# Changing a nanobody against a Streptomyces NIPSNAP protein

The target was a NIPSNAP domain-containing protein from an unclassified Streptomyces.

Target sequence: MITCHLRYEIDPRQVSAFEEYVTGWIPIVNRLGGTHHGCFLPSEGANDIAYALFSFPSLAAYESYREAIRRDAEARGLWQLSEQTGCIRRFDRTFLRPVTGVTGARATA

Starting nanobody, numbered sequentially: QVQLVESGGGLVQVGGSLRLSCVVSGSIEGFFLMGWYRQAPGKRREMVADIFRYGIAIYAGSVKGRFTISRDNAKKTSYLQMNNVKPEDTGVYYCRLRRYEPYWGQGTQVTVSS

Predicted structure:
Amino acid sequence: MITCHLRYEIDPRQVSAFEEYVTGWIPIVNRLGGTHHGCFLPSEGANDIAYALFSFPSLAAYESYREAIRRDAEARGLWQLSEQTGCIRRFDRTFLRPVTGVTGARATA
Amino acid sequence: QVQLVESGGGLVQVGGSLRLSCVVSGSIEGFFLMGWYRQAPGKRREMVADIFRYGIAIYAGSVKGRFTISRDNAKKTSYLQMNNVKPEDTGVYYCRLRRYEPYWGQGTQVTVSS
């Protein structure tokens, strides 16, 4: 299991467009082999930093996902949305090892 | 409570045109994707078209160039213009509104006859 952490630097005048963009990835990730853990928009503090998290069973599954989104109509629409609005100025993608929940560990014993 | 009401379905001849409408009632917080899905008997529900709040539209390959989705954000309404319809376009057409989980309409039947 591997978790992709996305940190976005967004245009604070385009938070509405960014929210549509970042939430649009939820069904795409879920139907292409991943598990989406949520999106987090600016609240208190910095007005231009947002996050998203999702996981895949392996880096190989993530690679297959990356290939699939290149042909995905919804993904193309989201890329066009981000280009048209300029809502994302920069992002960083980091791959992490998740700490799994207690219910999963006990259910499999 | 969010409700989606479809209208405009019916019988249409092969090569003809039909326009579907979906009106959203109730309060929906934040941003939403509006779209149209369809289901033929014995098949899974499939995407036909989606449109983002900013007007960017995406289409299934099977309808690209024949169908056009649009939306009126002030009226909370989406439209699906179906041109040059084919027998394979027959099915129940569902209006969809999405944030995390989708909201669905009850569906409107479209039947393409020769």

All structures and binding effects here were computed, not measured.

## Phe32Lys, Asp50Gly and Tyr59Leu

What Phe32Lys in CDR1 with Asp50Gly and Tyr59Leu in CDR2 produced was weaker predicted binding. Neither this candidate nor the starting design could be placed reliably on the target, so no contacts explained the drop. The starting design remained the reference.

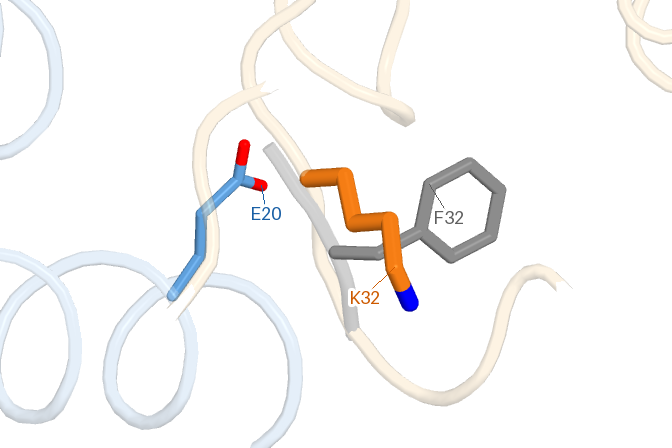
Phe32Lys near target Glu20, with the old side chain gray, the new one orange and target residues blue. These views use one predicted model apiece and draw its polar contacts as dashes; a bond that most other predictions lack is treated as absent in the text.

## Phe31Arg, Ile56Asn and Ile58Leu

The prediction for Phe31Arg in CDR1 with Ile56Asn and Ile58Leu in CDR2 was impaired binding. Two hydrophobic side chains became polar, but the nanobody's position was still too uncertain to blame either.

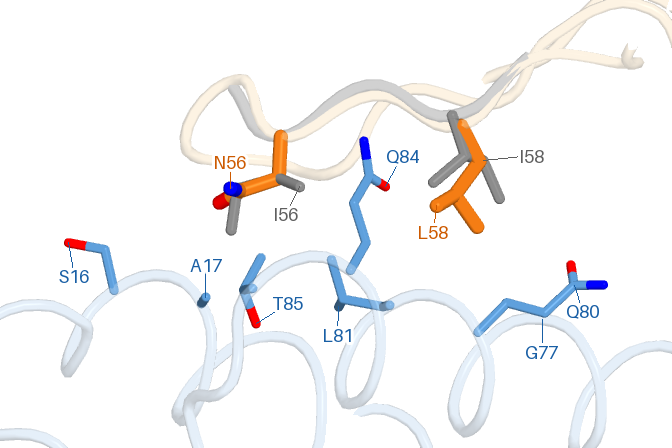
Ile56Asn and Ile58Leu near target Gly77, Gln80, Leu81 and Gln84, with the old binder overlaid on the new pose.

## Tyr54Val

Predicted binding by the Tyr54Val candidate far surpassed that of the reference. A well-defined complex appeared, with this CDR2 valine nestled against the target's helical Ser16 and Ala17 and its backbone hydrogen-bonded to target Glu20. The compact side chain may have allowed a closer approach than tyrosine's ring did. This became the reference.

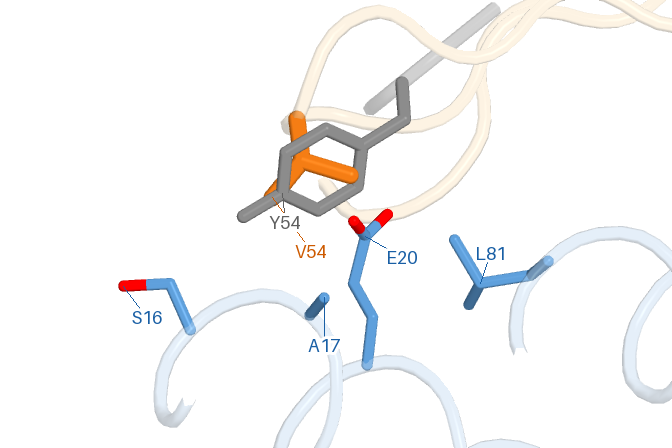
Tyr54Val beside target Ser16, Ala17, Glu20 and Leu81.

## Phe32Ala

With Phe32Ala, the modelled complex stayed about as strong as before. The CDR1 ring had rested on target Glu20, which alanine only grazed, so that packing seemed dispensable. The reference kept phenylalanine.

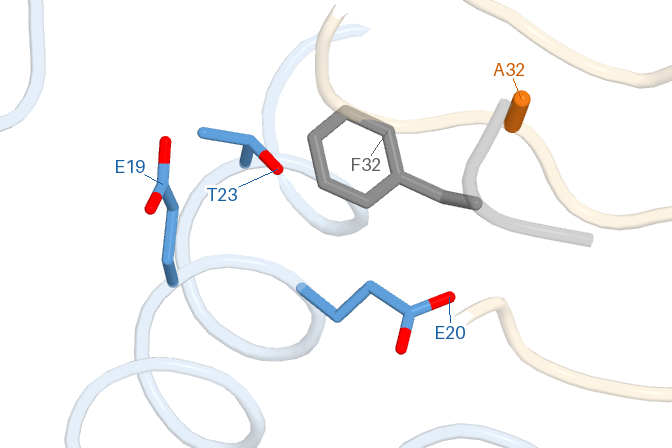
Phe32Ala with target Glu19, Glu20 and Thr23.

## Ile58Val

What Ile58Val produced was essentially unaltered predicted binding. The shorter CDR2 side chain kept its contact with target Gln80 and added Gly77, while binder Arg98 stopped packing against target Glu74. The change was not kept.

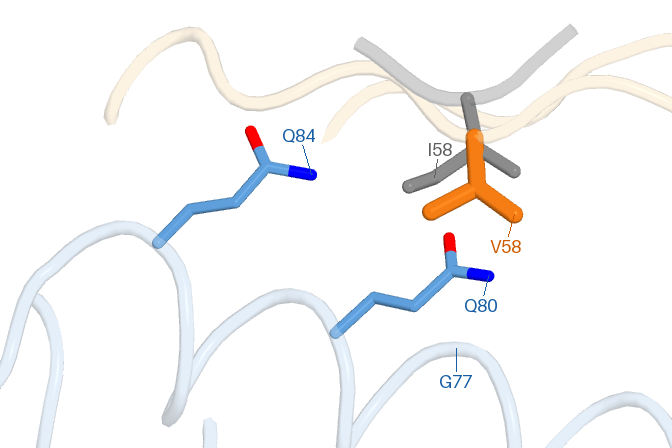
Ile58Val beside target Gly77, Gln80 and Gln84.

## Leu33Val

The forecast for Leu33Val was much the same binding. This CDR1 leucine had only brushed target Glu20 and Glu74, and valine brushed Glu20 alone, so there was probably little to lose. Leucine stayed.

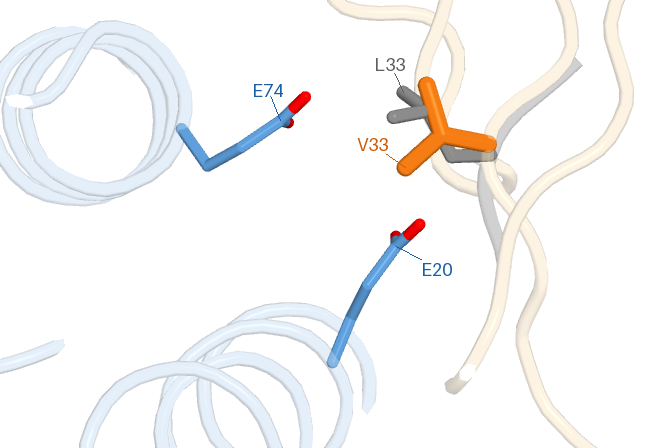
Leu33Val near target Glu20 and Glu74.

## Arg96Gly

Predicted binding by the Arg96Gly candidate trailed that of the reference. The CDR3 arginine had formed a salt bridge with target Glu74, whereas glycine made no lasting contact, though binder Ile58 gained one with target Gly77. Either the lost charge pair or glycine's flexibility at the loop's base could have been responsible. Arginine was retained.

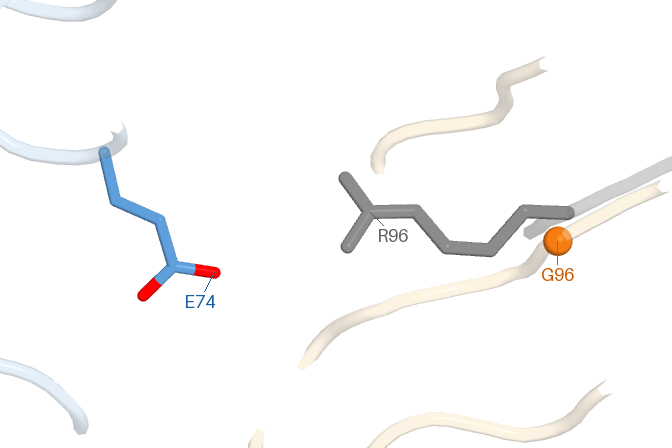
Arg96Gly opposite target Glu74.

## Ile58Leu and Tyr100Leu

Owing to Ile58Leu and Tyr100Leu together, the modelled complex strengthened. In CDR2, Leu58 lay against target Gly77 as well as Gln80. In CDR3, Leu100 took over tyrosine's contact with target Ile26, a natural hydrophobic pairing. Binder Arg98 lost its packing against target Glu74 but had a salt bridge to it.

Valine at 58 had also reached Gly77 without benefit, so that contact alone was an unlikely explanation. Neither change could be credited separately, and both entered the reference.

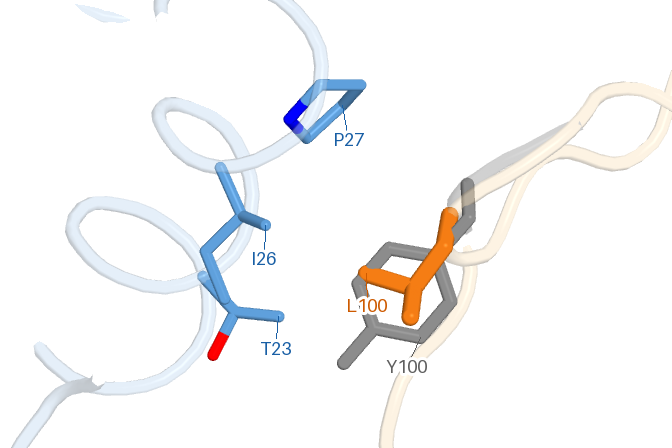
Tyr100Leu beside target Thr23, Ile26 and Pro27.

## Ile28Asp, Glu29Val and Phe32Lys

What the CDR1 changes Ile28Asp, Glu29Val and Phe32Lys produced was weaker predicted binding. Positions 28 and 29 had no persistent target contact before or after, and Lys32 lost phenylalanine's light touch on target Glu20. Binder Leu100 also slid from target Ile26 to Pro27, hinting at a shifted fit. The reference stood.

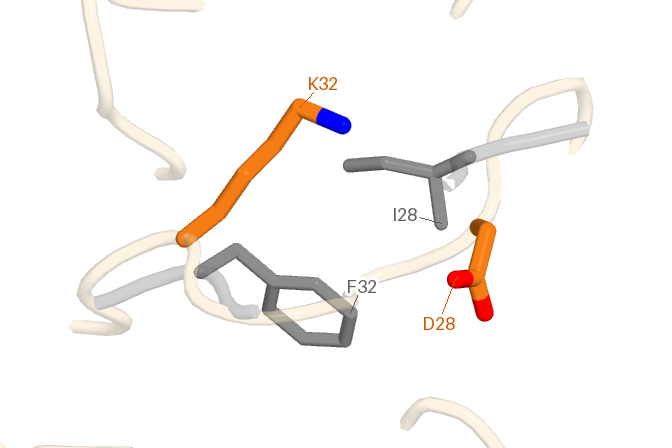
Phe32Lys and Ile28Asp, with no target residue near enough to show.

## Arg99Asn

The prediction for Arg99Asn was roughly unaltered binding. This CDR3 arginine had no regular partner on the target, and asparagine merely skimmed target Pro27, suggesting that the charge mattered little. The change was set aside.

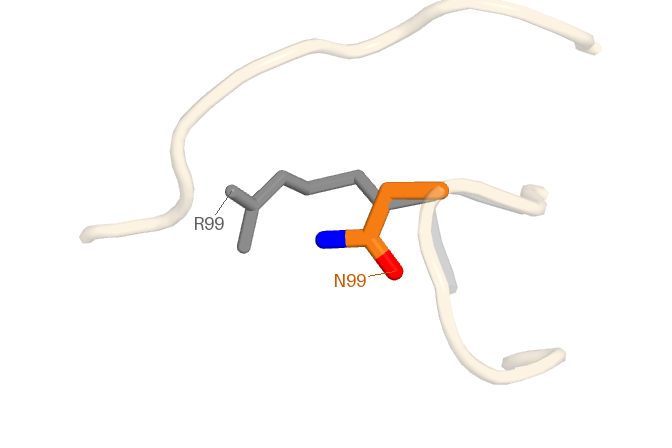
Arg99Asn, with no target residue close enough to appear.

## Phe31Gln, Phe32Leu and Arg98Gly

Predicted binding by the Phe31Gln, Phe32Leu and Arg98Gly candidate fell far behind that of the reference. CDR1 lost Phe31's packing on target Glu19 and Glu20, along with Phe32's faint contact. CDR3 lost Arg98's salt bridge to target Glu74, and binder Leu100 left target Ile26.

Binder Arg99 picked up a bridge to Glu74, evidently without compensating. With both loops disturbed, no single change could be blamed, and none was kept.

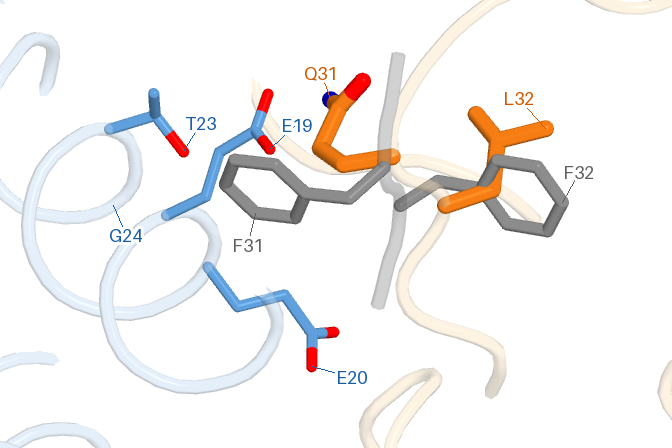
Phe31Gln and Phe32Leu near target Glu19, Glu20, Thr23 and Gly24.

## Phe32Lys

Owing to Phe32Lys alone, the modelled complex weakened. Lysine might seem a good match for target Glu20, but it only grazed that residue, as phenylalanine had, and formed no salt bridge. Since alanine had been tolerated earlier, lysine's charge or length was a likelier problem than the missing ring, though the contacts did not show why. Phenylalanine stayed.

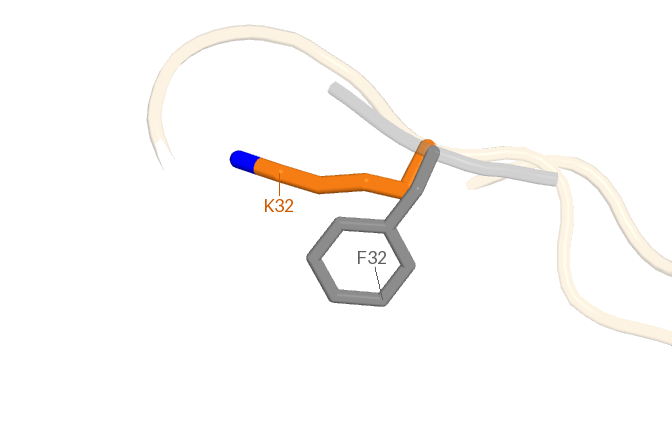
Phe32Lys, with no target residue within drawing range.

## Glu29Val

What Glu29Val produced on its own was about the same predicted binding. Neither side chain engaged the target consistently, which fitted this CDR1 position's apparent indifference to losing its charge. Glutamate was retained.

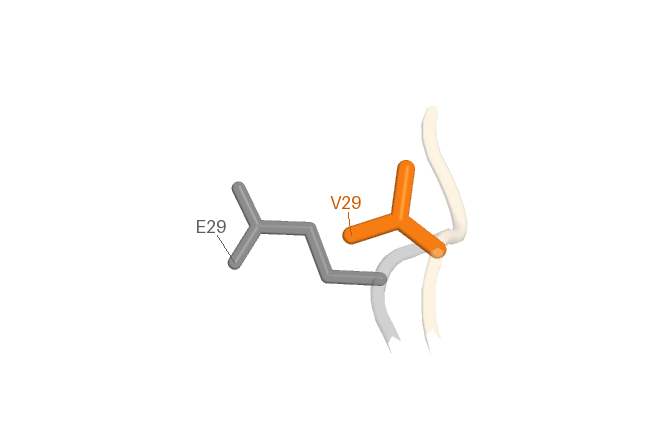
Glu29Val, with no target residue near enough to draw.

## Arg96Leu

The forecast for Arg96Leu was virtually unaltered binding. Like glycine, leucine gave up the salt bridge to target Glu74 and made no stable contact in its place. The bridge therefore looked optional, and glycine's cost may have come from loosening the base of CDR3, although the two were tried on different references. Arginine stayed.

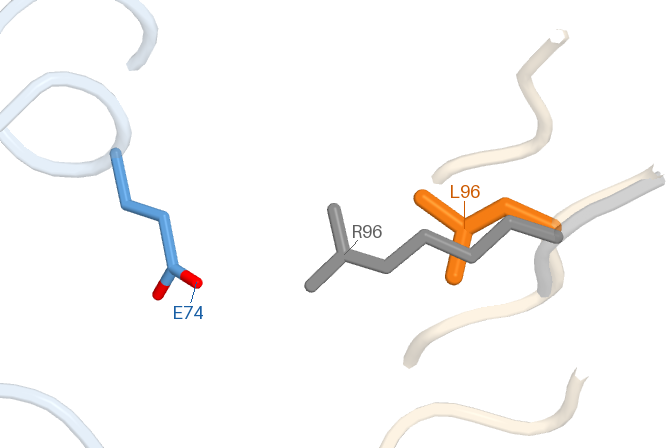
Arg96Leu opposite target Glu74.

## Gly30Ser, Phe31Arg and Ile56Val

Predicted binding by the Gly30Ser, Phe31Arg and Ile56Val candidate resembled that of the reference. In CDR1, position 30 stayed clear of the target, while Arg31 exchanged the ring's packing on target Glu19 and Glu20 for a salt bridge to Glu19. In CDR2, the shorter Val56 held target Leu81 and Gln84 but lost Thr85. Gains and losses may have cancelled, and nothing was carried forward.

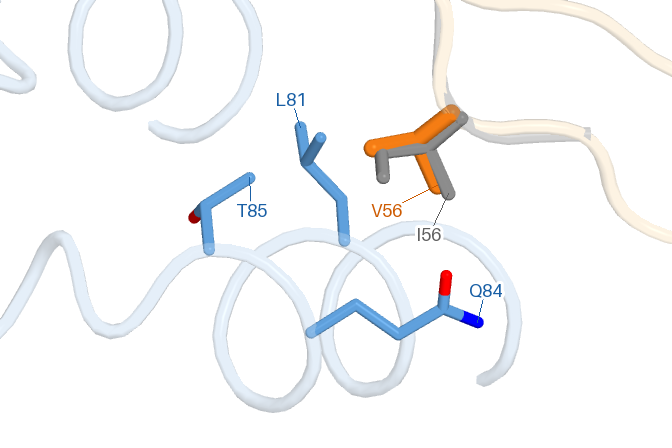
Ile56Val against target Leu81, Gln84 and Thr85.

## Phe31Leu, Phe52Ile and Leu58Phe

Owing to Phe31Leu, Phe52Ile and Leu58Phe, the modelled complex weakened sharply. The nanobody no longer had a dependable position on the target. In the reference, CDR2's Phe52 had spanned target Glu20, Gly77, Leu78 and Leu81, with Leu58 alongside on Gly77 and Gln80, and CDR1's Phe31 on Glu19 and Glu20.

Isoleucine may have underfilled the space at 52, or a ring at 58 may have crowded the target's helix. The changes were not separated, and all were discarded.

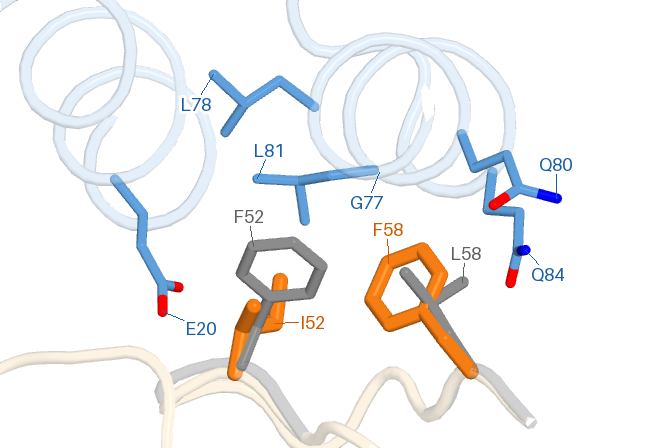
Phe52Ile and Leu58Phe overlaid on the earlier design's pose, near target Glu20, Gly77, Leu78, Gln80 and Leu81.

## Phe31His

What Phe31His produced was little difference in predicted binding. Histidine's smaller, more polar ring lay on target Glu19 and Glu20 just as phenylalanine had, although binder Phe52 lost touch with target Gly77. The reference was unchanged.

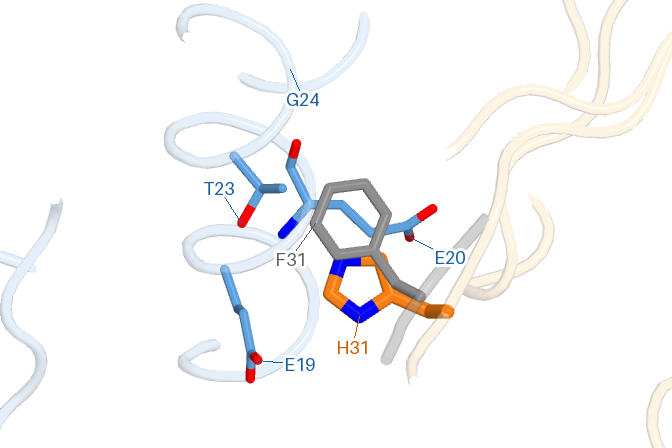
Phe31His beside target Glu19, Glu20, Thr23 and Gly24.

## Ile28Asp, Phe31Leu and Arg99Asn

The prediction for Ile28Asp, Phe31Leu and Arg99Asn was improved binding. Asp28 remained away from the target, Leu31 gave up the packing on target Glu19 and Glu20, and Asn99 lightly touched target Pro27. Binder Arg98 gained packing on Pro27, while coming close to the like charge of target Arg31.

The changed residues made so little contact that an indirect effect on the loops seemed plausible. Arg99Asn alone had made no clear difference, and the gain could not be assigned to one change. All three entered the reference.

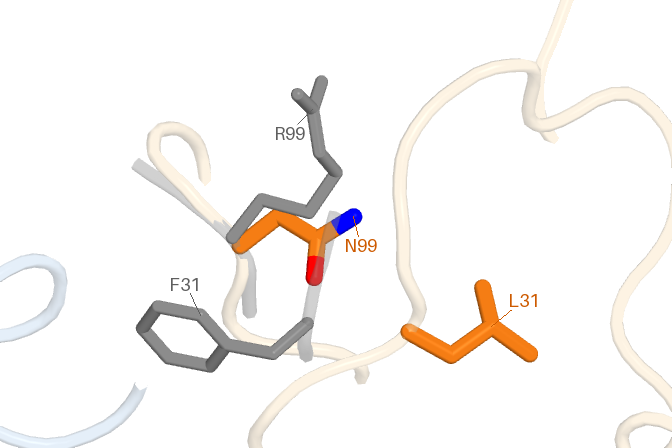
Phe31Leu and Arg99Asn, with the old binder overlaid on the new pose and no target residue near enough to show.

## The resulting design

The best design carried Ile28Asp, Phe31Leu, Tyr54Val, Ile58Leu, Arg99Asn and Tyr100Leu. It had a confidently modelled interface and far better predicted binding than the start.

Its sequence: QVQLVESGGGLVQVGGSLRLSCVVSGSDEGLFLMGWYRQAPGKRREMVADIFRVGIALYAGSVKGRFTISRDNAKKTSYLQMNNVKPEDTGVYYCRLRNLEPYWGQGTQVTVSS

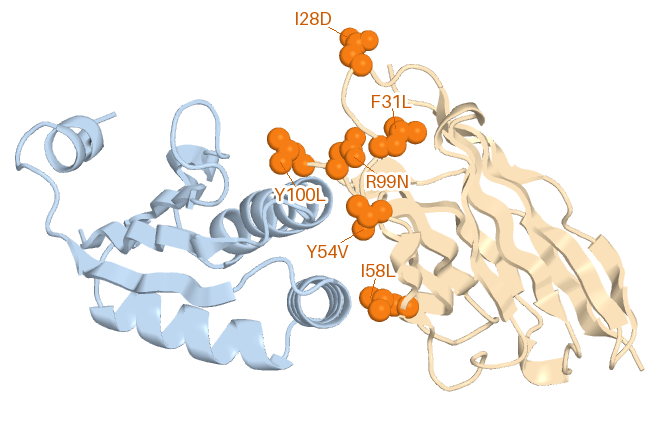
The whole final complex, with the target pale blue, the binder pale orange and side chains that differ from the start as orange spheres.

## What this target wants from a binder

The predictions favored a largely hydrophobic CDR2 laid against the target's helices. The clearest preference was for compact valine over tyrosine at binder position 54, next to target Ser16 and Ala17, with the backbones of binder Arg53 and Val54 hydrogen-bonding to target Glu20. Around it, the favored design had a broad ring at 52 covering target Glu20, Gly77, Leu78 and Leu81, isoleucine at 56 on Leu81, Gln84 and Thr85, and a medium aliphatic side chain at 58 on Gly77 and Gln80.

In CDR3, the favored arrangement put leucine at 100 on target Ile26 and arginine at 98 against Pro27 and Glu74. Binder Arg96 also bridged to Glu74, but leucine served about as well. CDR1 was more forgiving: Phe32 ended up on target Glu20 and Thr23, yet alanine had been tolerated there, and position 31 needed no lasting contact.

The predictions argued against lysine at 32 and glycine at 96. They also suggested caution over removing Arg98, replacing Phe52 or enlarging residue 58, though those changes were only seen in combination with others.